Student: What surface does the binder cover on this target, the Novosphingobium antitoxin Xre/MbcA/ParS toxin-binding domain-containing protein?

The target sequence is: MSADEQDDAQPKRPFFRSRANTPKLPQDRAKRQGRVTSLAFSLLGGRDPAIDFLNTFNASLGGRPLDVAMADEEGLGQVMSAIRLLAMPPHGAKQ

The starting 63-residue minibinder is: NNKDKDKDKDKDKEIEKNLKIFKEVALKDAKELIPNPDEKLLKEIKDFIEIQAKIFKAWLKSQ

Here is the predicted structure of the unmutated complex.
């Protein structure tokens, strides 16, 4: 029985306590780039749309999605949400 | 010239480390988003990751 209250690493949300103290390592940046890259490819319909999105200034994000995702996890979340919105039919479905 | 290659190798080693992490994470996440991809789709994903790796590498070098 895991009655230890310090067992916060359970399958709860990823709001683990050390999240606020996570250092910004170079490999974390590479990891975020990998995640946003894969999502863009999967949802935007292939390599060309994904490259366009990742490298084009996006006013809703306040910058290029590559840069925004590299800044921190909040930026990553914003970029991933933007990709999901682009993958949806924004103005009336797929016509 | 070995000295020029040493300078390039040192920076290239750090960049390659970041690219390896990028590729591993990108492929891992792609498999989560597209479970059980067939060989054709998997090749397309890997080709795309290589293209993005080249772009990311150029970006790192320009920093």
């Amino acid at each position: 029985m895991s009655a230890d209250e310090q067992d916060d690493a359970q399958p709860k949300r990823p709001f683990f306590r050390s999240r606020a103290n996570t250092p910004k390592l170079p490999q974390d940046r590479a990891k975020r780039q990998g995640r946003v890259t894969s999502l863009a490819f999967s949802l935007l319909g292939g390599r060309d749309p994904a490259i366009d999105f990742l490298n084009t200034f996006n006013a809703s994000l306040g910058g290029r999605p590559l840069d925004v995702a590299m800044a921190d996890e909040e930026g990553l979340g914003q970029v991933m949400s933007a990709i999901r919105l682009l993958a949806m039919p924004p103005h009336g479905a797929k016509q | 010239n070995n000295k020029d290659k040493d300078k390039d190798k040192d920076k290239d080693k750090e960049i390659e480390k970041n690219l390896k992490i990028f590729k591993e994470v990108a492929l891992k996440d792609a498999k989560e988003l597209i479970p059980n991809p067939d060989e054709k789709l998997l090749k397309e994903i890997k080709d795309f990751i290589e293209i993005q790796a080249k772009i990311f590498k150029a970006w790192l070098k320009s920093q």

Tutor: A mostly helical surface, running from target Pro26 to Ser42 and continuing across residues between Arg47 and Met70. Every structure and every gain, loss or tie here is a computational estimate, not a measurement. Each step changes the binder and is compared with the baseline, the best design so far.

Student: What does leucine in place of Asn18 do to affinity?

Tutor: It raises predicted affinity and becomes the baseline. The starting design has no reliable pose, whereas now Leu18, in the binder's first helix, rests against target Pro26, Gln27 and Ala30. A nonpolar side chain probably suits this patch better than an amide.

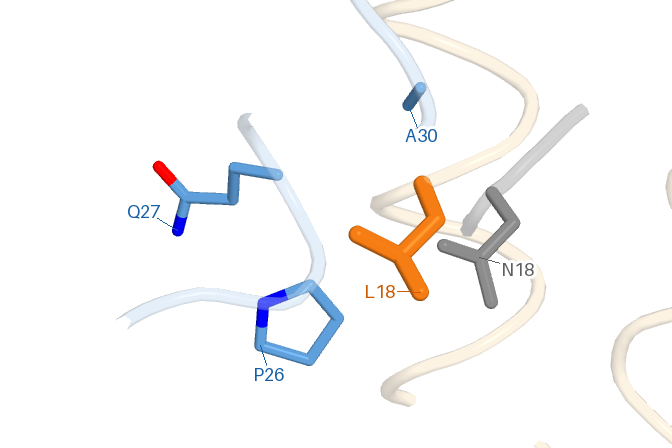
Leucine in place of Asn18, near target Pro26, Gln27 and Ala30, with the old side chain gray, the new one orange and target residues blue. Throughout, dashed lines are the polar contacts of just the one model drawn; the text goes by what most predictions agree on, which may be fewer bonds.

Student: How would you describe the impact of arginine in place of Phe48?

Tutor: Strongly negative, most likely, so phenylalanine stays. From the second helix, its ring touches target Thr37, Phe41, Arg47, Ala50 and Ile51. With arginine, no dependable pose emerges. Presumably a charge fits this largely nonpolar pocket poorly, especially beside the target's own arginine.

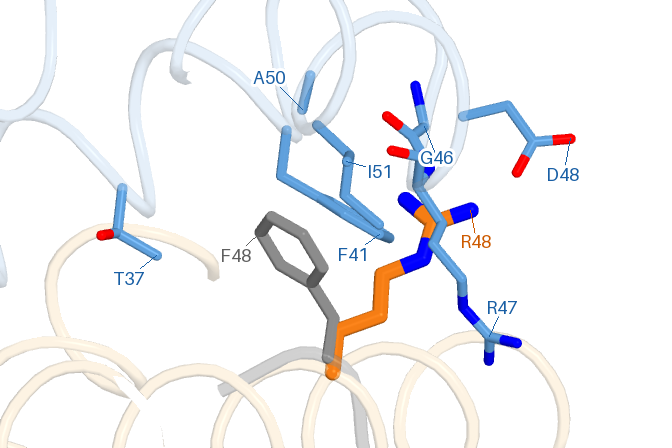
Arginine in place of Phe48, overlaid on the baseline pose near target Thr37, Phe41, Arg47 and Ile51.

Student: Would tyrosine in place of Trp59 disrupt binding?

Tutor: No, it enhances predicted binding and is kept. Tryptophan, late in the second helix, lies against target Arg29 and Met70. Tyrosine retains Met70 and hydrogen-bonds to Arg29, while binder Asp29 gains a salt bridge with target Arg35. The smaller side chain may let the binder settle better.

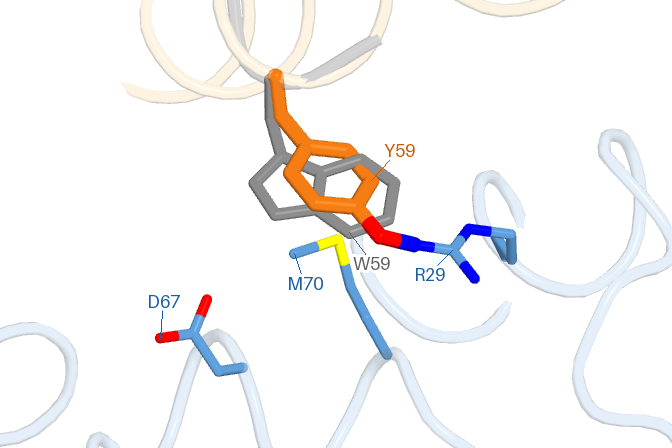
Tyrosine in place of Trp59, near target Arg29, Asp67 and Met70.

Student: What is the expected outcome of methionine in place of Gln52?

Tutor: Likely much improved, making a new baseline. Glutamine in this second-helix position touches target Thr37; methionine also reaches target Leu54 and Leu66. A flexible, nonpolar chain plausibly suits those leucines better than a polar tip.

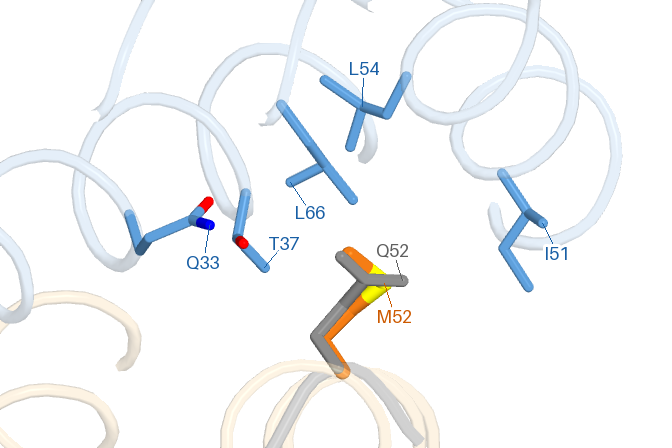
Methionine in place of Gln52, near target Thr37, Leu54 and Leu66.

Student: What are valine in place of Ala26, tyrosine in place of Leu41 and histidine in place of Tyr59 likely to do together?

Tutor: Likely diminish binding greatly, so none is kept. Val26 adds target Thr37 and Ser38 to alanine's packing against Gly34. Tyr41 meets target Phe41, as leucine does. His59 keeps target Met70 and hydrogen-bonds to Arg64 and Asp67. Binder Ile34 loses target Ser42, though polar contacts appear elsewhere. The contacts don't explain such a drop, and no single substitution can be blamed.

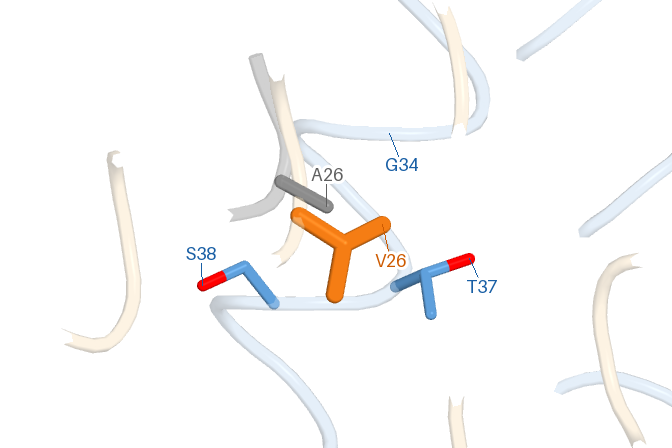
Valine in place of Ala26, near target Gly34, Thr37 and Ser38.

Student: What does phenylalanine in place of Ala30 do to affinity?

Tutor: It leaves predicted affinity about the same, and the baseline stands. This first-helix alanine only grazes target Ser38, while the ring covers Ser38 and Phe41. Binder Met52 gains a backbone hydrogen bond to target Gln33, but binder Ala26 loses one to Ser38, so the changes may cancel.

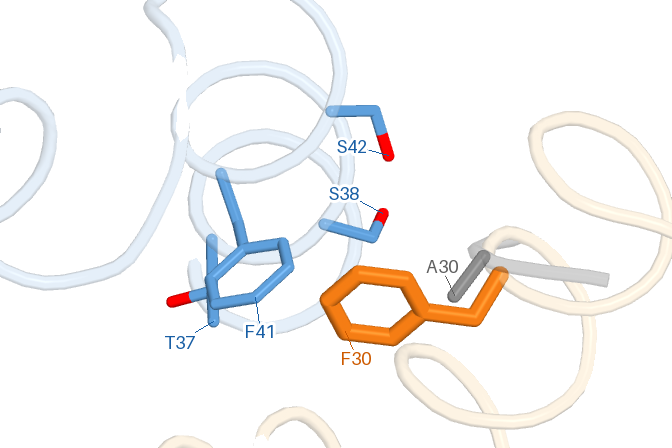
Phenylalanine in place of Ala30, near target Ser38 and Phe41.

Student: How would you describe the impact of threonine in place of Ile51?

Tutor: Negligible, most likely, and it isn't adopted. The second-helix isoleucine leans on target Arg47; threonine merely brushes target Arg47 and Ile51. That packing apparently contributes little.

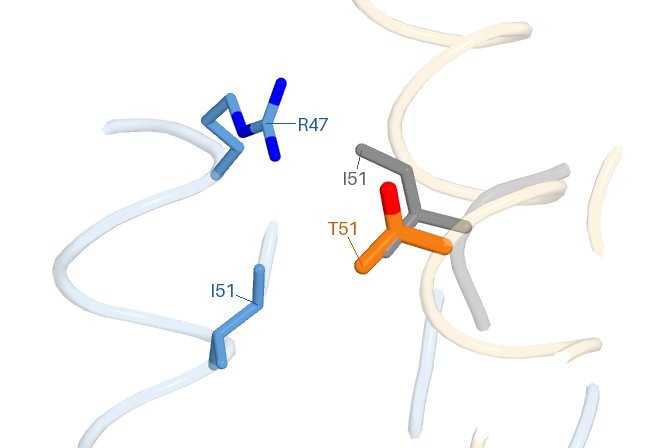
Threonine in place of Ile51, near target Arg47 and Ile51.

Student: Would tyrosine in place of Phe56 disrupt binding?

Tutor: No, predicted binding looks undisturbed, and phenylalanine stays. Either ring reaches from the second helix to target Ala30, Gln33 and Met70. Tyrosine adds a hydrogen bond to that alanine's backbone, which may only repay the cost of taking its hydroxyl out of water.

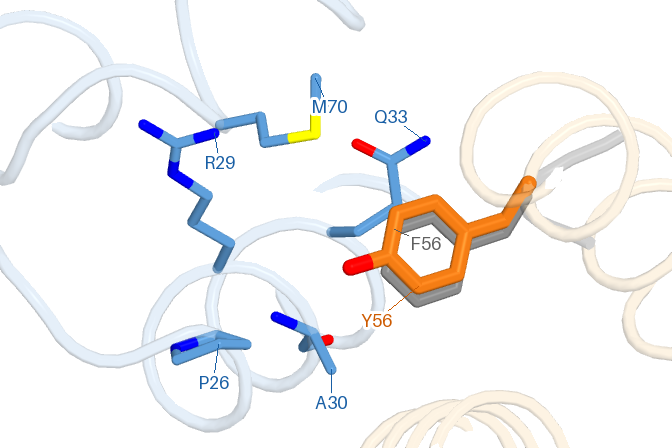
Tyrosine in place of Phe56, near target Ala30, Gln33 and Met70.

Student: What is the expected outcome of proline in place of Ala30?

Tutor: Likely severely impaired, so it is dropped. Proline touches target Ser38 more fully than alanine does, but lacks the backbone hydrogen that helical bonding needs. Since a bulky ring is tolerated here, distortion of the first helix is a likelier cause than size.

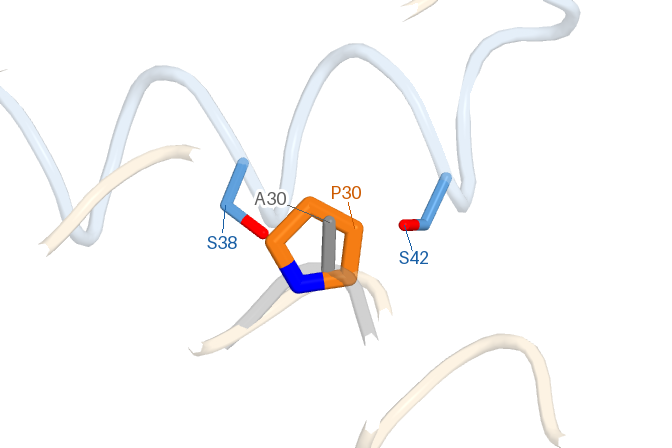
Proline in place of Ala30, near target Ser38 and Ser42.

Student: What's lysine in place of Leu33 likely to do?

Tutor: Likely diminish binding sharply, so leucine stays. At the end of the first helix, leucine meets target Leu39 and Ser42, whereas lysine keeps only Leu39. Binder Asp29 gains a hydrogen bond to target Ser38, and binder Ala26 loses its own. A charged tip probably suits this spot poorly.

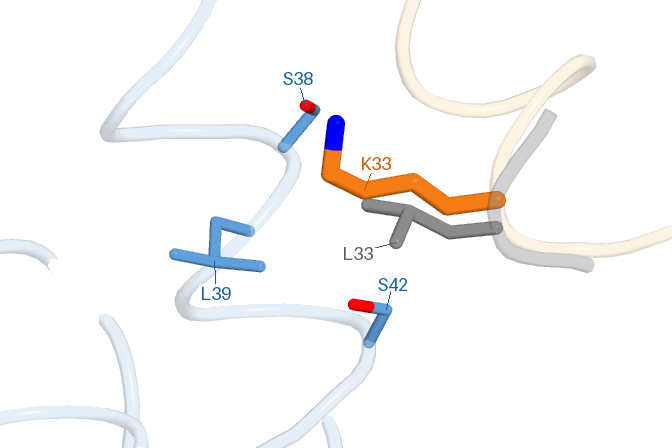
Lysine in place of Leu33, near target Ser38, Leu39 and Ser42.

Student: What does alanine in place of Leu33 do to affinity?

Tutor: It reduces predicted affinity, less severely than lysine, and is also discarded. Alanine loses target Leu39 and hardly reaches Ser42, which binder Ile34 also loses. This suggests the position needs nonpolar bulk as well as an absence of charge.

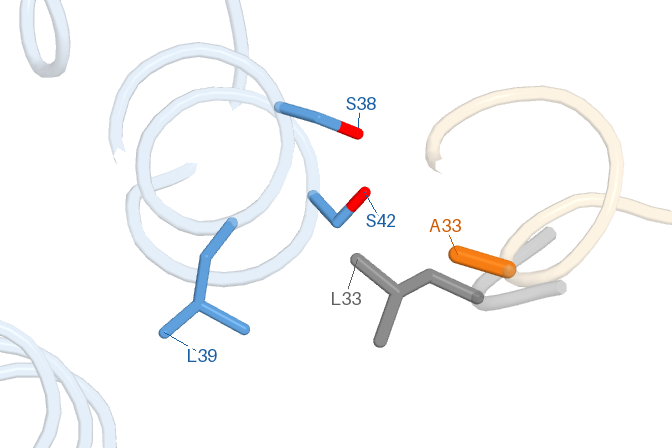
Alanine in place of Leu33, near target Ser38, Leu39 and Ser42.

Student: How would you describe the impact of leucine in place of Tyr59?

Tutor: Negligible, most likely, so tyrosine remains. Leucine trades contact with target Met70 for Leu66. Tyrosine's hydrogen bond to target Arg29 doesn't appear in every model of the baseline, and neither that bond nor the ring seems essential.

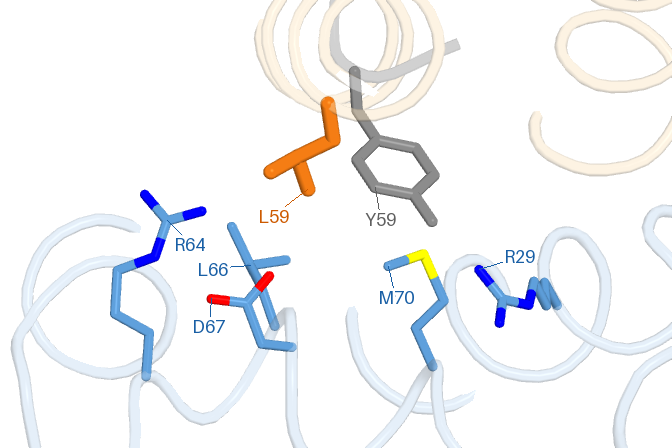
Leucine in place of Tyr59, near target Arg29, Leu66 and Met70.

Student: Would tryptophan in place of Val25 disrupt binding?

Tutor: Yes, predicted binding is badly disrupted, and valine stays. From the first helix, valine nestles against target Lys31, Gly34 and Arg35. Tryptophan loses Gly34. Glycine lets helices approach closely, and a large ring probably holds them apart.

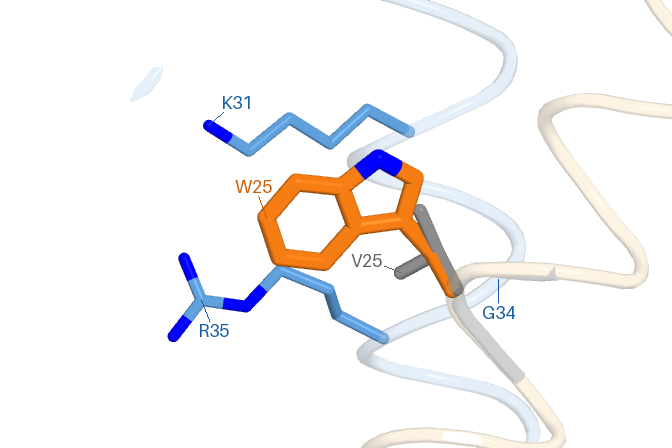
Tryptophan in place of Val25, with the old binder overlaid on the new pose near target Lys31, Gly34 and Arg35.

Student: What is the expected outcome of arginine in place of Lys13, phenylalanine in place of Ala30 and glutamine in place of Ile55?

Tutor: Likely improved, and all three enter the baseline. Position 13, in the first helix, has no lasting target contact either way. Phe30 again covers target Ser38 and Phe41. In the second helix, Ile55 only skims target Asn55 and Leu66, while Gln55 hydrogen-bonds to that asparagine. Binder Ala26 loses its bond to target Ser38, and binder Met52 loses target Leu66. Phe30 alone is neutral, so the amide pairing is a plausible contributor, but its effect isn't isolated.

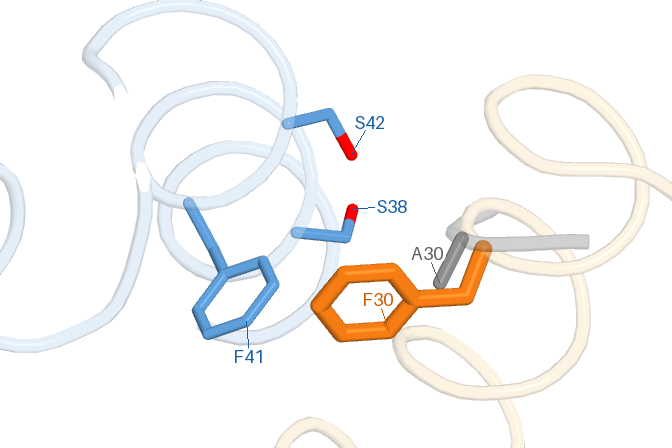
Phenylalanine in place of Ala30, near target Ser38, Phe41 and Ser42.

Student: What's proline in place of Leu33 likely to do?

Tutor: Likely diminish binding greatly, so it is not kept. Leucine now touches target Ser38, Leu39 and Ser42; proline just grazes Ser42. Binder Ile34 and Leu41 also lose target Ser42 and Phe41, respectively. Proline removes leucine's reach and may distort the helix end too.

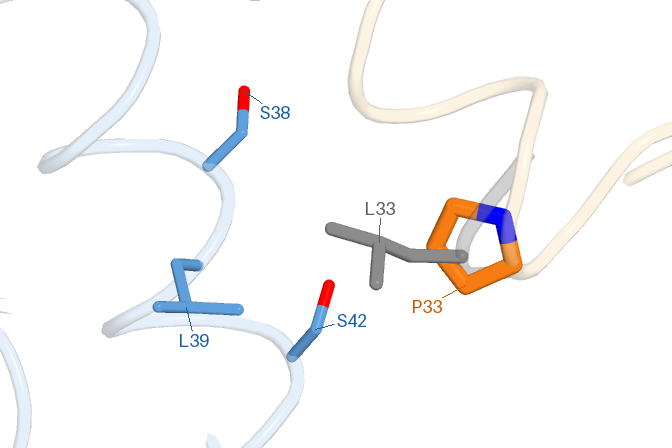
Proline in place of Leu33, near target Ser38, Leu39 and Ser42.

Student: What does glutamate in place of Asp6 do to affinity?

Tutor: It leaves predicted affinity essentially alone, and the baseline stands. Neither acid makes steady target contact from this early part of the first helix, and the charge is unchanged.

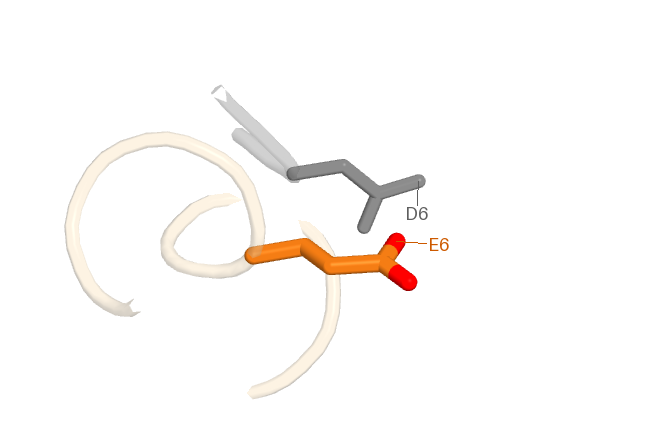
Glutamate in place of Asp6, with no target residue close enough to draw.

Student: How would you describe the impact of glutamine in place of Ala26?

Tutor: Strongly negative, most likely, so alanine stays. Glutamine keeps target Gly34 and hydrogen-bonds to Thr37. However, despite some gains elsewhere, binder Leu18 loses target Ala30, and binder Ile21 loses target Gln27 and Ala30. The longer side chain seems to displace the first helix, which would also fit the poor result of the combination containing Val26.

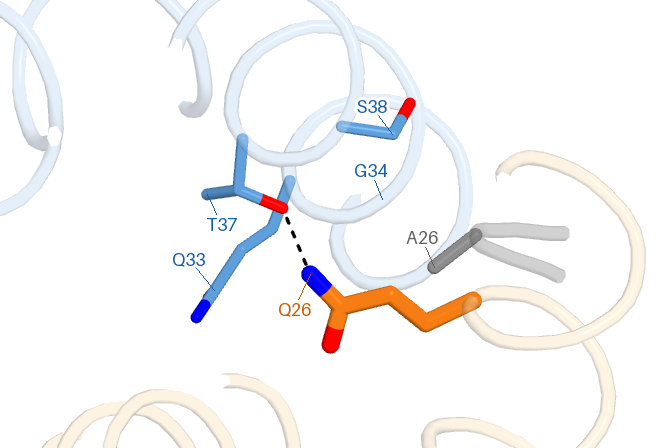
Glutamine in place of Ala26, near target Gly34, Thr37 and Ser38.

Student: Would isoleucine in place of Val25, isoleucine in place of Gln55 and lysine in place of Ser62 disrupt binding?

Tutor: Yes, predicted binding is weakened, and none is kept. Ile25 touches target Lys31, Gly34 and Arg35, as valine does. Ile55 gives up the hydrogen bond to target Asn55 and only brushes Leu66, which binder Met52 regains. Position 62, near the binder's end, has no steady contact either way. The lost bond or extra bulk at 25 could be responsible, but their effects can't be separated.

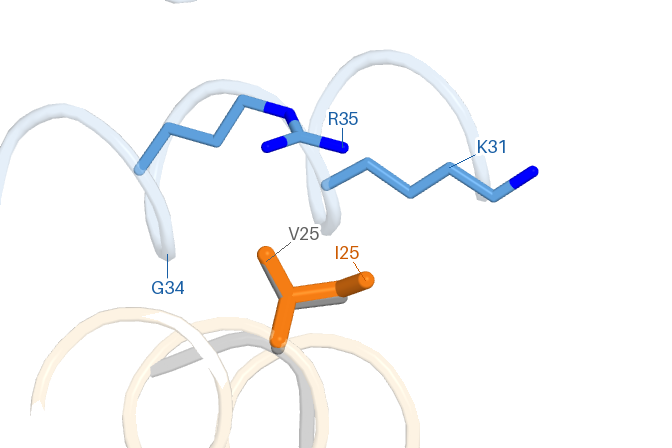
Isoleucine in place of Val25, near target Lys31, Gly34 and Arg35.

Student: Which design is best overall?

Tutor: The one carrying Arg13, Leu18, Phe30, Met52, Gln55 and Tyr59. It is predicted to bind far better than the start, with a confidently modelled interface.

Its sequence is: NNKDKDKDKDKDREIEKLLKIFKEVALKDFKELIPNPDEKLLKEIKDFIEIMAKQFKAYLKSQ

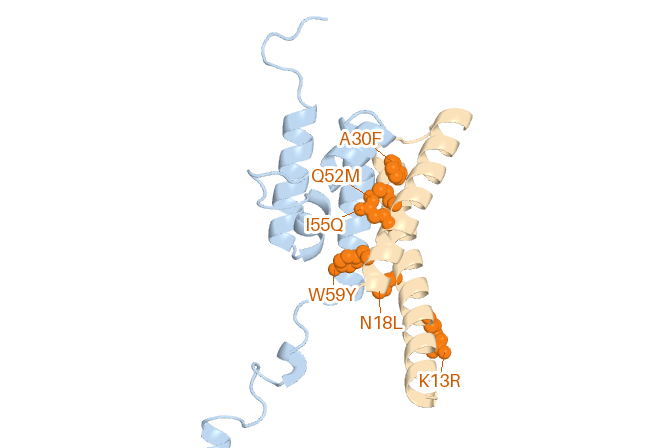
The final complex, with the target pale blue, the binder pale orange and side chains that differ from the start as orange spheres.

Student: So what does this target want from a binder?

Tutor: The predictions favor two helices with well-fitted nonpolar side chains. On the first, they favor leucine at 18 against target Pro26, Gln27 and Ala30, small residues at 25 and 26 over target Gly34, and leucine at 33 beside target Leu39. On the second, they favor phenylalanine at 48 in the pocket by target Phe41, and methionine over glutamine at 52, although only its contact with target Thr37 persists in the final model. Either phenylalanine or tyrosine serves at 56, and tyrosine or leucine at 59.

Binder Asp29 with target Arg35 and binder Gln55 with target Asn55 provide polar pairings, though their separate value is unknown. The predictions argue against positive charge at 33 or 48, shrinking 33, proline at 30 or 33, and bulky side chains facing target Gly34, even when they add a hydrogen bond.